The starting design is a 79-residue helical minibinder, modelled against a UspA domain-containing protein from an unclassified Desulfobulbaceae bacterium.

Target: MKTLPKIATILYASDLGEYTRPVFRQAIAHARAHNAKIIMLHVVEPLSETAKAIISAYMPEMKLDTMQDGGMKDVLDHMKERLKKFYKDECEEHEKGFIPVHDLAVIAGRPSEEILTAADHYKVDMIIMGQSAKKIMGSKVMGSSARRVSRMAKVPVLIVPNM

Starting design: MSKRQKFLKRFKKELKKLYRETSYLEELFGDAYEEFLEEVDGIDEVEDLVEAIEEFAEEQGVSPYEFFLALEIALEALA

Predicted structure:
Amino acid sequence: MKTLPKIATILYASDLGEYTRPVFRQAIAHARAHNAKIIMLHVVEPLSETAKAIISAYMPEMKLDTMQDGGMKDVLDHMKERLKKFYKDECEEHEKGFIPVHDLAVIAGRPSEEILTAADHYKVDMIIMGQSAKKIMGSKVMGSSARRVSRMAKVPVLIVPNM
Amino acid sequence: MSKRQKFLKRFKKELKKLYRETSYLEELFGDAYEEFLEEVDGIDEVEDLVEAIEEFAEEQGVSPYEFFLALEIALEALA
């Protein structure tokens, strides 16, 4: 096989945080350069073990184990509307260009696992995501999702700095 | 002050901070969240806070789990 790899589908994983816009703009630039389509994904994490521990310690009267599926669906629906609004706002700001978003998904789970699963499901050629850095002792540290996706992905991963 | 009383004080402050400093909770709960904050401000016991959270969540059509998930998401928006 002598052909170069083609980039036809790009998975853009959004954290819908402070630095979402620069990462999405990189995804747009690469999609246009490759004449590729974008799949927009946001993963909603479950409540952290730390939060559960705090609630259990100080609010033992609160019963967190009684979840209804419809309630999680409501959170996912609200997050999907936020992602759609973000996409629409970017479309209005980029009047001279087509933004090639083909599909938009919000799913629950661990970000690194769901990103990798979505990349396989959509048969993407590339993943674009943010660094998701946290400051630890004054230094920026790459977020665990970005590190794990970079290590485990079967396609190129572009990590966009939070600047 | 007991550990639970210190927690209550901090929790009330964080609820107000999250509402003021990120749009997520306003987008999700609208004006109802501000009304909830006013109710919580008058609460002096953790058991009453638990009841207020449970009532607010029911009014919004979510579970208490989803309420705390929304707070954690809002907290990450500030990070």
């Amino acid at each position: 096989m002598k052909t170069l790899p083609k980039i036809a589908t790009i998975l853009y994983a959004s954290d819908l945080g402070e630095y979402t816009r620069p990462v999405f703009r990189q995804a747009i630039a690469h999609a246009r350069a490759h004449n590729a389509k974008i799949i927009m994904l946001h993963v909603v994490e479950p409540l952290s073990e730390t939060a559960k521990a705090i609630i259990s310690a100080y609010m033992p009267e609160m019963k967190l184990d009684t979840m209804q599926d419809g309630g999680m669906k409501d959170v996912l629906d609200h997050m999907k509307e936020r992602l759609k609004k973000f996409y629409k706002d970017e479309c209005e700001e980029h009047e001279k260009g087509f933004i090639p978003v083909h599909d938009l998904a919000v799913i629950a789970g661990r970000p690194s696992e769901e990103i990798l699963t979505a990349a396989d499901h959509y048969k993407v050629d590339m993943i674009i995501m943010g660094q998701s850095a946290k400051k630890i002792m004054g230094s920026k540290v790459m977020g665990s999702s970005a590190r794990r996706v970079s290590r485990m992905a079967k396609v190129p991963v572009l990590i966009v700095p939070n600047m | 002050m007991s550990k639970r009383q210190k927690f209550l004080k901090r929790f009330k402050k964080e609820l107000k901070k999250l509402y003021r400093e990120t749009s997520y909770l306003e987008e999700l709960f609208g004006d109802a969240y501000e009304e909830f904050l006013e109710e919580v401000d008058g609460i002096d016991e953790v058991e009453d806070l638990v009841e207020a959270i449970e009532e607010f969540a029911e009014e919004q059509g979510v579970s208490p789990y989803e309420f705390f998930l929304a707070l954690e998401i809002a907290l990450e928006a500030l990070a």

Every structure and outcome here reflects how a prediction model sees the interface; none comes from an experiment.

The binder sits on a largely helical, methionine-rich stretch of the target. From binder helix 1, Phe7 rests against target Ile54, Tyr58 and Met59, while Arg4 forms a salt bridge with target Glu61. Helix 4 covers target Met59 and Met62. Helix 5 brings Tyr65, Phe68 and Glu72 to the target loop bearing Leu47 and Ser48. Mutated positions below always belong to the binder, and each design is compared with the baseline, the best design up to that point.

The first design is Phe7Ile + Leu69Phe. Phe7 touches target Ile54, Tyr58 and Met59, and Leu69, in helix 5, touches target Met72. The modelled interface deteriorates. No reliable pose emerges, so new contacts cannot be read. Both positions stay hydrophobic, which suggests that shape matters, though either mutation could be responsible.

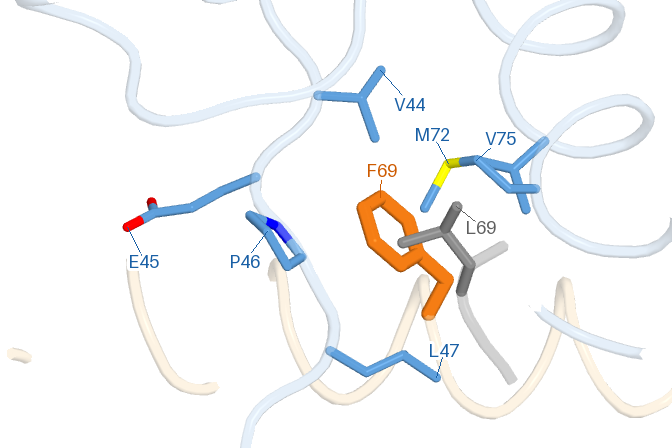
Leu69Phe near target Pro46, Leu47, Met72 and Val75, with the old side chain gray, the new one orange and the target's residues blue. Only one of the repeated predictions is pictured each time, with dashes for its possible hydrogen bonds; only those that persist from model to model count as bonds in the text.

Ser63Met + Phe68Val pairs a loop serine that has no lasting target contact with a ring that lies against target Leu47, Ile55, Met59, Met62 and Leu64. This design scores below the baseline, and its placement is uncertain. Valine probably fills too little of that hydrophobic hollow, but the methionine's share is unknown.

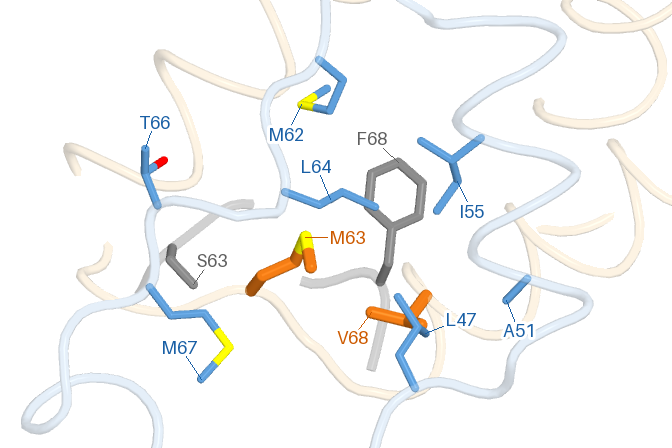
Phe68Val and Ser63Met laid onto the earlier pose, with target Leu47, Ile55, Met62 and Leu64.

Pro64Met + Phe68His changes the same ring along with a helix 5 proline that contacts target Met62. The pair is predicted to be severely deleterious, leaving no dependable pose. A polar histidine may be a poor match for such greasy surroundings, and losing proline could loosen the start of the helix. The two effects cannot be separated.

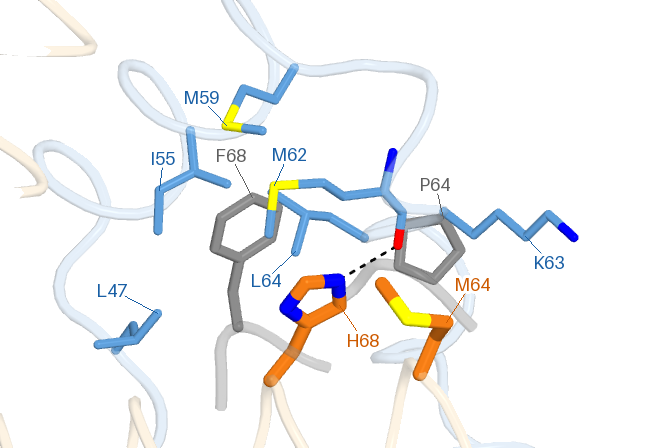
Phe68His and Pro64Met beside target Leu47, Ile55, Met59 and Met62.

Ile53Ala shortens a helix 4 side chain that leans on target Met59 and Met62. It is predicted to impair binding greatly, and the model cannot place the binder with confidence. A lone methyl group likely leaves a gap against the methionines, and may also weaken the binder's own core.

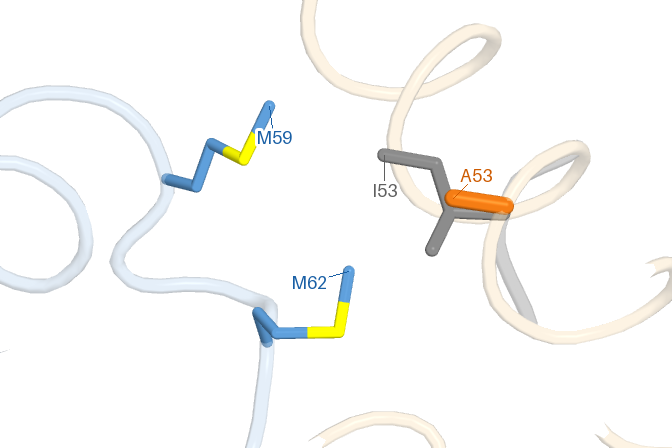
Ile53Ala laid onto the earlier pose, next to target Met59 and Met62.

Tyr65Arg replaces a tyrosine that hydrogen-bonds to the backbone of target Leu47 and nestles against that leucine and target Met67. The mutation is predicted to be damaging, with no trustworthy pose. Arginine can donate hydrogen bonds, but its flexible, charged side chain presumably cannot stand in for a ring among nonpolar neighbours.

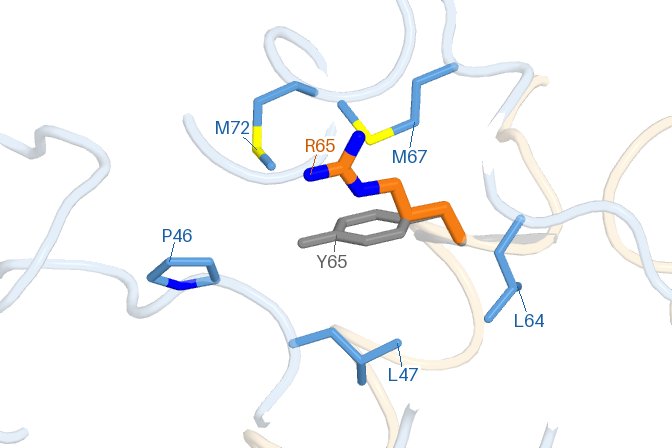
Tyr65Arg laid onto the earlier pose, among target Leu47, Leu64, Met67 and Met72.

Phe68Val now appears alone, removing the ring that reaches target Leu47, Ile55, Met59, Met62 and Leu64. It scores below the baseline, again without a settled pose. The valine is therefore enough to cause a setback without Ser63Met. Together with the histidine design, this suggests that the hollow needs both bulk and nonpolar character.

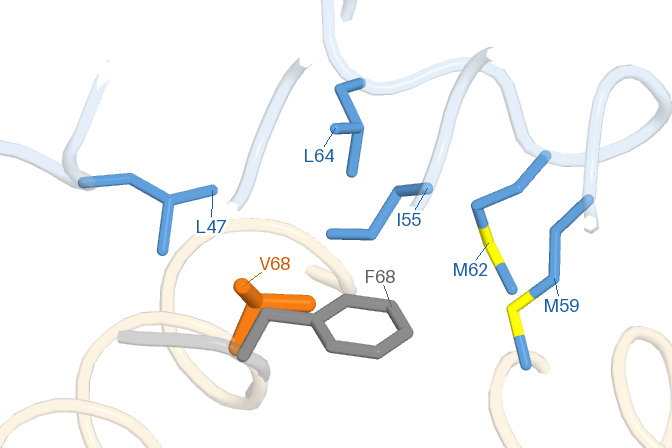
Phe68Val laid onto the earlier pose, facing target Leu47, Ile55, Met59, Met62 and Leu64.

In Leu49Arg + Glu66Ala, the helix 4 leucine touches target Met59, while the helix 5 glutamate lies against target Gly71 and Met72 and hydrogen-bonds to the latter's backbone. The modelled interface deteriorates sharply, and the binding geometry is unresolved. Placing a charge beside methionine could be costly, as could giving up the hydrogen bond.

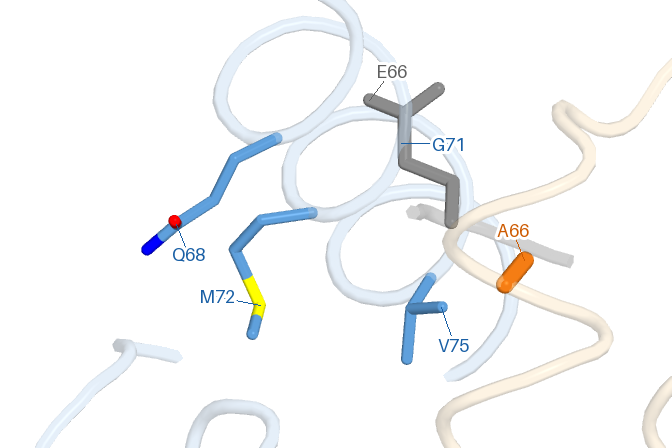
Glu66Ala near target Gln68, Gly71, Met72 and Val75.

Phe7Leu changes only the helix 1 ring that spans target Ile54, Tyr58 and Met59. It is predicted to be deleterious and yields no reliable pose. Since leucine is also hydrophobic, the likely loss is the broad aromatic face. The same loss may have contributed in the Phe7Ile design.

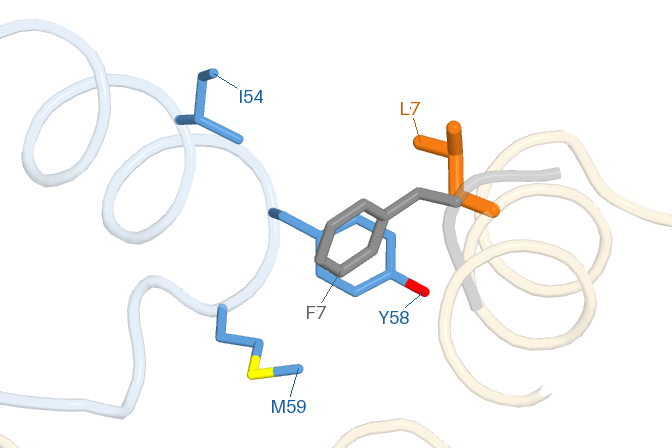
Phe7Leu opposite target Ile54, Tyr58 and Met59.

Glu47Asp + Val50Thr alters two helix 4 residues. Glu47 sits against the like charge of target Glu61, and Val50 touches target Met59, Glu61 and Met62. The modelled interface improves, and this design becomes the baseline. Asp47 makes no consistent target contact, and Thr50 keeps only Met62. Binder Tyr65 gains target Leu64 and Met72, although binder Glu66 now approaches the negative charge of target Asp74. The binder also loses its Arg4 salt bridge and the contacts of Phe11 and Phe68 with target Met59. Relief of repulsion at Glu61 is a plausible explanation, but neither mutation is tested alone.

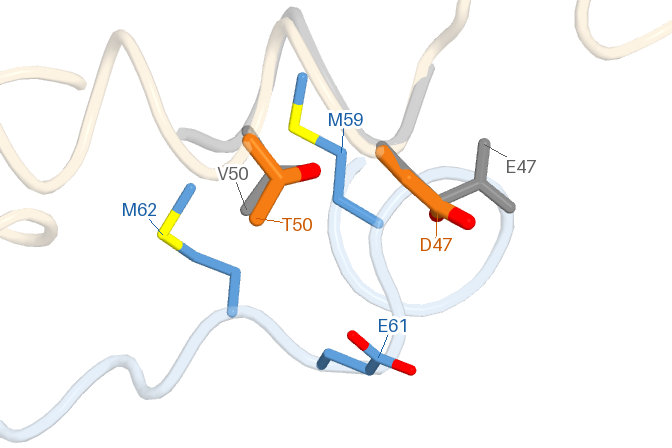
Val50Thr and Glu47Asp alongside target Met59, Glu61 and Met62.

Phe7Asp + Ala79Val changes the ring over target Ile54, Tyr58 and Met59 and the binder's last residue, which contacts target Met137. The result scores below the new baseline. Asp7 touches and hydrogen-bonds to target Tyr58 but leaves the other two residues. Val79 only grazes target Glu18, and binder Tyr65 loses target Met72. A polar bond seems not to repay the missing aromatic surface, though the valine may contribute.

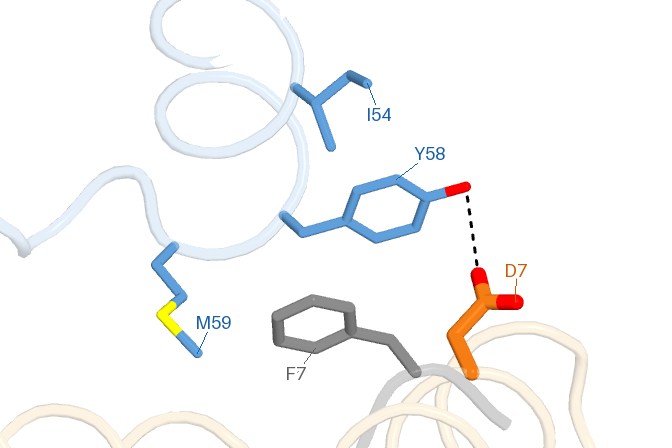
Phe7Asp beside target Ile54, Tyr58 and Met59.

Leu49Glu + Ile73Val involves the leucine on target Met59 and a helix 5 isoleucine on target Met79. The combination is predicted to be highly damaging, and no clear pose remains. Both charged replacements for Leu49 have now accompanied large setbacks, consistent with a need for a nonpolar residue there, although each came with a second mutation.

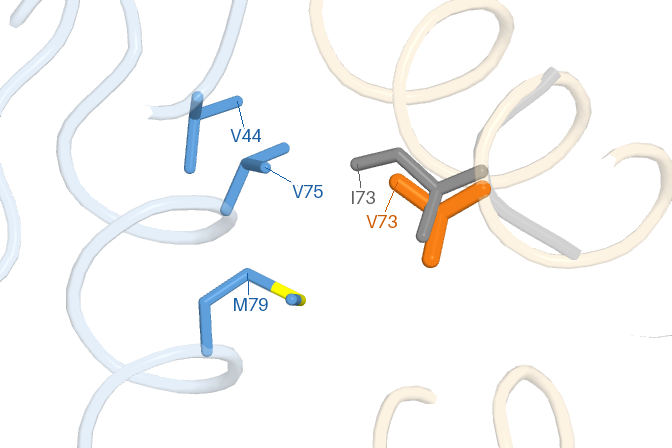
Ile73Val laid onto the earlier pose, near target Val44, Val75 and Met79.

Next is Glu27Asp + Tyr65Gly. Glu27, in helix 2, forms a salt bridge with target Arg82. Tyr65 bonds to the backbone of target Leu47 and contacts target Leu47, Leu64, Thr66 and Met72. The design falls far below the baseline and cannot be placed reliably. Glycine removes the entire side chain and tends to destabilize helices, making it the likelier cause, but the shorter aspartate may also struggle to reach the arginine.

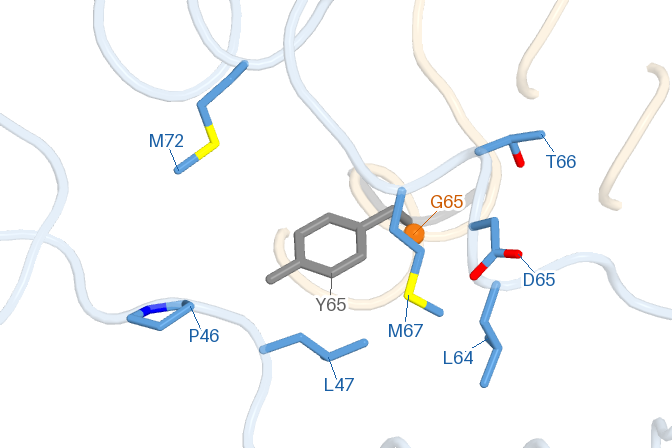
Tyr65Gly surrounded by target Leu47, Leu64, Thr66, Met67 and Met72.

Leu75Met swaps a helix 5 residue with no persistent target contact. It is predicted to be neutral and is not carried forward. The methionine finds no regular partner either. Elsewhere, binder Phe7, Tyr65 and Glu66 lose target Ile54, Leu64 and Met72, respectively, at little apparent cost. A similar hydrophobic side chain seems tolerable here in this pose.

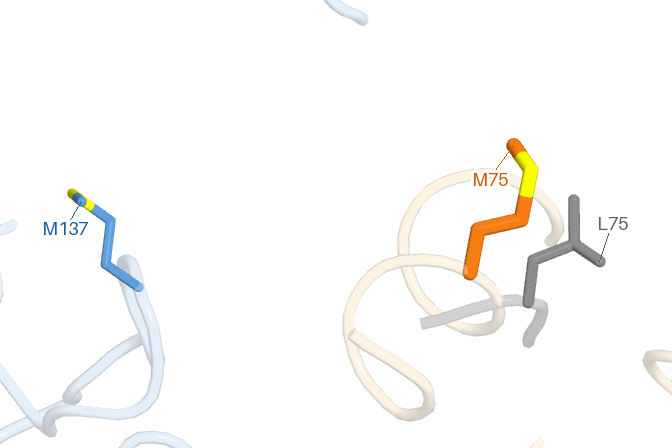
Leu75Met with target Met137.

Leu69Tyr enlarges a leucine that now touches target Met72 and Val75. The mutation is predicted to impair binding. The tyrosine keeps Val75 but trades Met72 for target Val44, and the pose shifts. Binder Tyr24 leaves target Met79 and hydrogen-bonds to target Arg82, while binder Glu27 loses its salt bridge. Target His78 passes from binder Leu28 to Val62, and binder Tyr65 gains target Val75. An aromatic ring may be too bulky here, which would also fit the earlier design containing Leu69Phe.

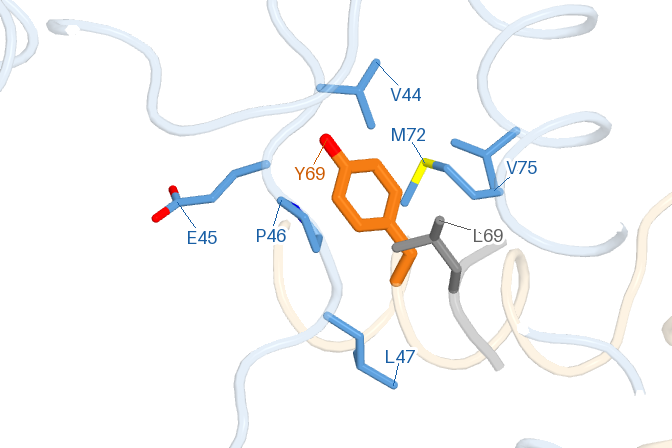
Leu69Tyr among target Val44, Pro46, Leu47, Met72 and Val75.

Ser23Pro + Ile73Glu combines a helix 2 serine lacking regular target contacts with the isoleucine on target Met79. The pair is predicted to be advantageous and becomes the baseline. Neither new residue holds on to the target, but the binder shifts position. Its Glu66 hydrogen-bonds to target His78, Tyr65 gains target Gly71, and Phe68 regains target Met59. Meanwhile, binder Leu28 leaves His78, and Leu49 and Ile53 leave Met59. The benefit may come from this reseating of helix 5, though which mutation drives it is unknown.

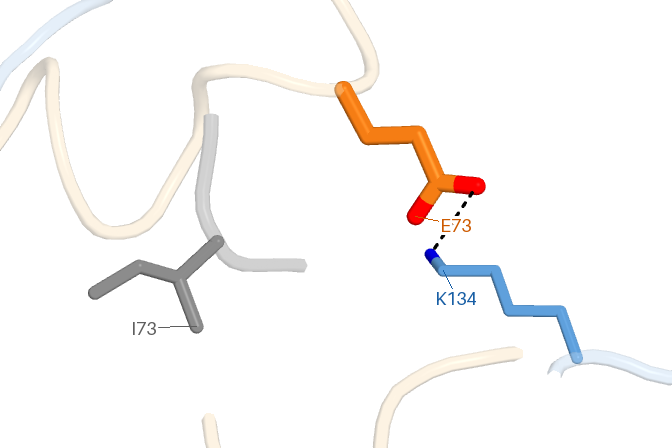
Ile73Glu near target Lys134, with the old binder laid onto the new pose.

Leu71Asn puts a polar side chain at a helix 5 position with no sustained target contact. It is predicted to improve binding and is carried forward. Asn71 likewise stays clear of the target, yet binder Leu49, Ile53 and Glu72 gain contacts with target Met59, Met62 and Ala51, respectively. The effect appears indirect, perhaps through altered packing between the binder's helices, and the contacts do not reveal its cause.

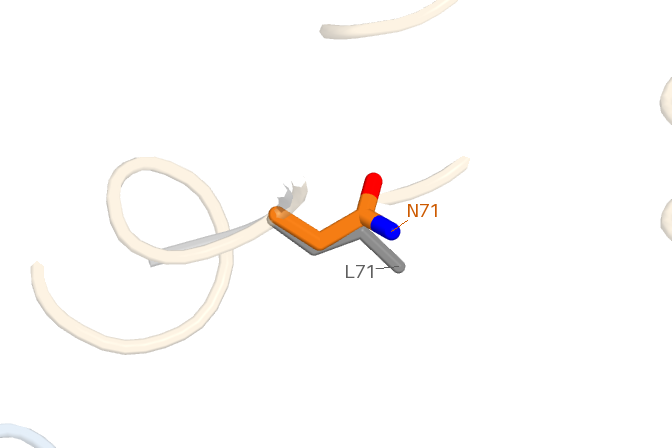
Leu71Asn, with no target residue close enough to be drawn.

Tyr65Gln + Glu72Ile changes two residues facing the target loop. Tyr65 bonds to the backbone of target Leu47 and touches target Leu47, Met67, Gln68, Gly71 and Met72. Glu72 lies against target Leu47 and Ala51 and hydrogen-bonds to both the side chain and backbone of target Ser48. The modelled interface deteriorates badly. Gln65 retains only Met67, and Ile72 merely brushes Leu47 and Ala51. Binder Glu76 also loses its bond to Ser48, and target Ile54 exchanges binder Phe7 and Leu78 for Leu75. New contacts from binder Val46 and Thr50 to target Met59 and Glu61 do not compensate. Losing the hydrogen bonds to the loop along with the ring's surface probably explains the drop, with each mutation's share unresolved.

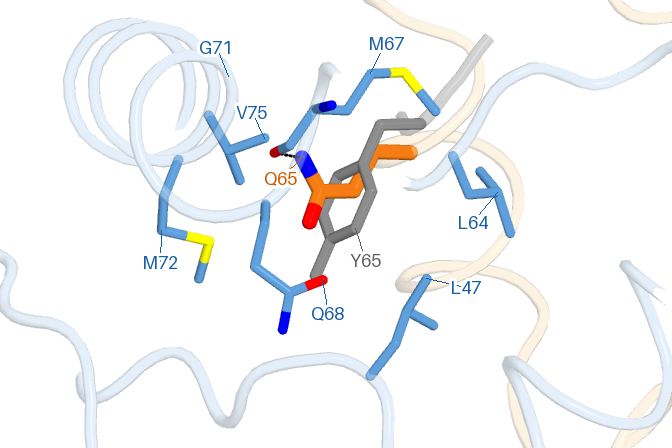
Tyr65Gln near target Leu47, Met67, Gln68, Gly71 and Met72.

The best design overall carries Ser23Pro + Glu47Asp + Val50Thr + Leu71Asn + Ile73Glu. It scores far above the starting design, and its interface is predicted with confidence.

Final design: MSKRQKFLKRFKKELKKLYRETPYLEELFGDAYEEFLEEVDGIDEVDDLTEAIEEFAEEQGVSPYEFFLANEEALEALA

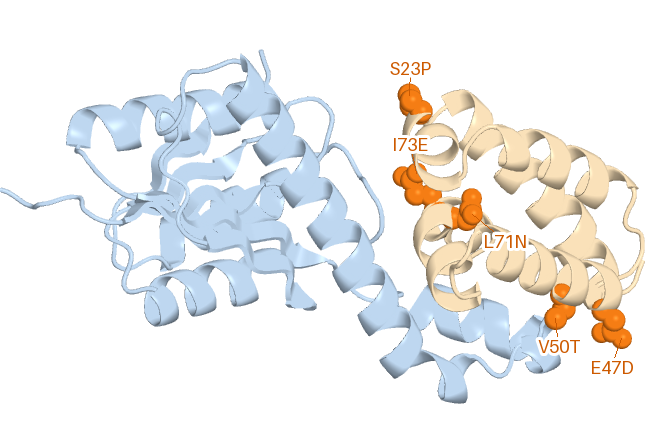
The final complex, with the target pale blue, the binder pale orange and the side chains that differ from the start shown as orange spheres.

For this target, the predictions favor broad hydrophobic coverage held in place by hydrogen bonds to the Leu47 and Ser48 loop. Single mutations give the clearest support to four binder residues: Phe7 over target Ile54, Tyr58 and Met59; Ile53 against target Met62; Tyr65, supplying both a ring and a bond to the target's Leu47 backbone; and Phe68 among target Leu47, Ile55, Met59 and Met62. Leucine is preferred to tyrosine at binder position 69. Paired mutations suggest, less firmly, a nonpolar residue at 49 and a hydrogen-bonding glutamate at 72.

Around the edge, the final model pairs binder Arg4 with target Glu61 once more, Glu27 with Arg82, Glu66 with His78 and Glu76 with Ser48. Binder Asp47 is again close to target Glu61, so that repulsion is not fully resolved. The predictions argue against shrinking the central hydrophobic side chains, making them polar or charged, or crowding position 69. The gains in the models come instead from modest changes beside target Glu61 and from residues that end up off the interface, with the central side chains left intact.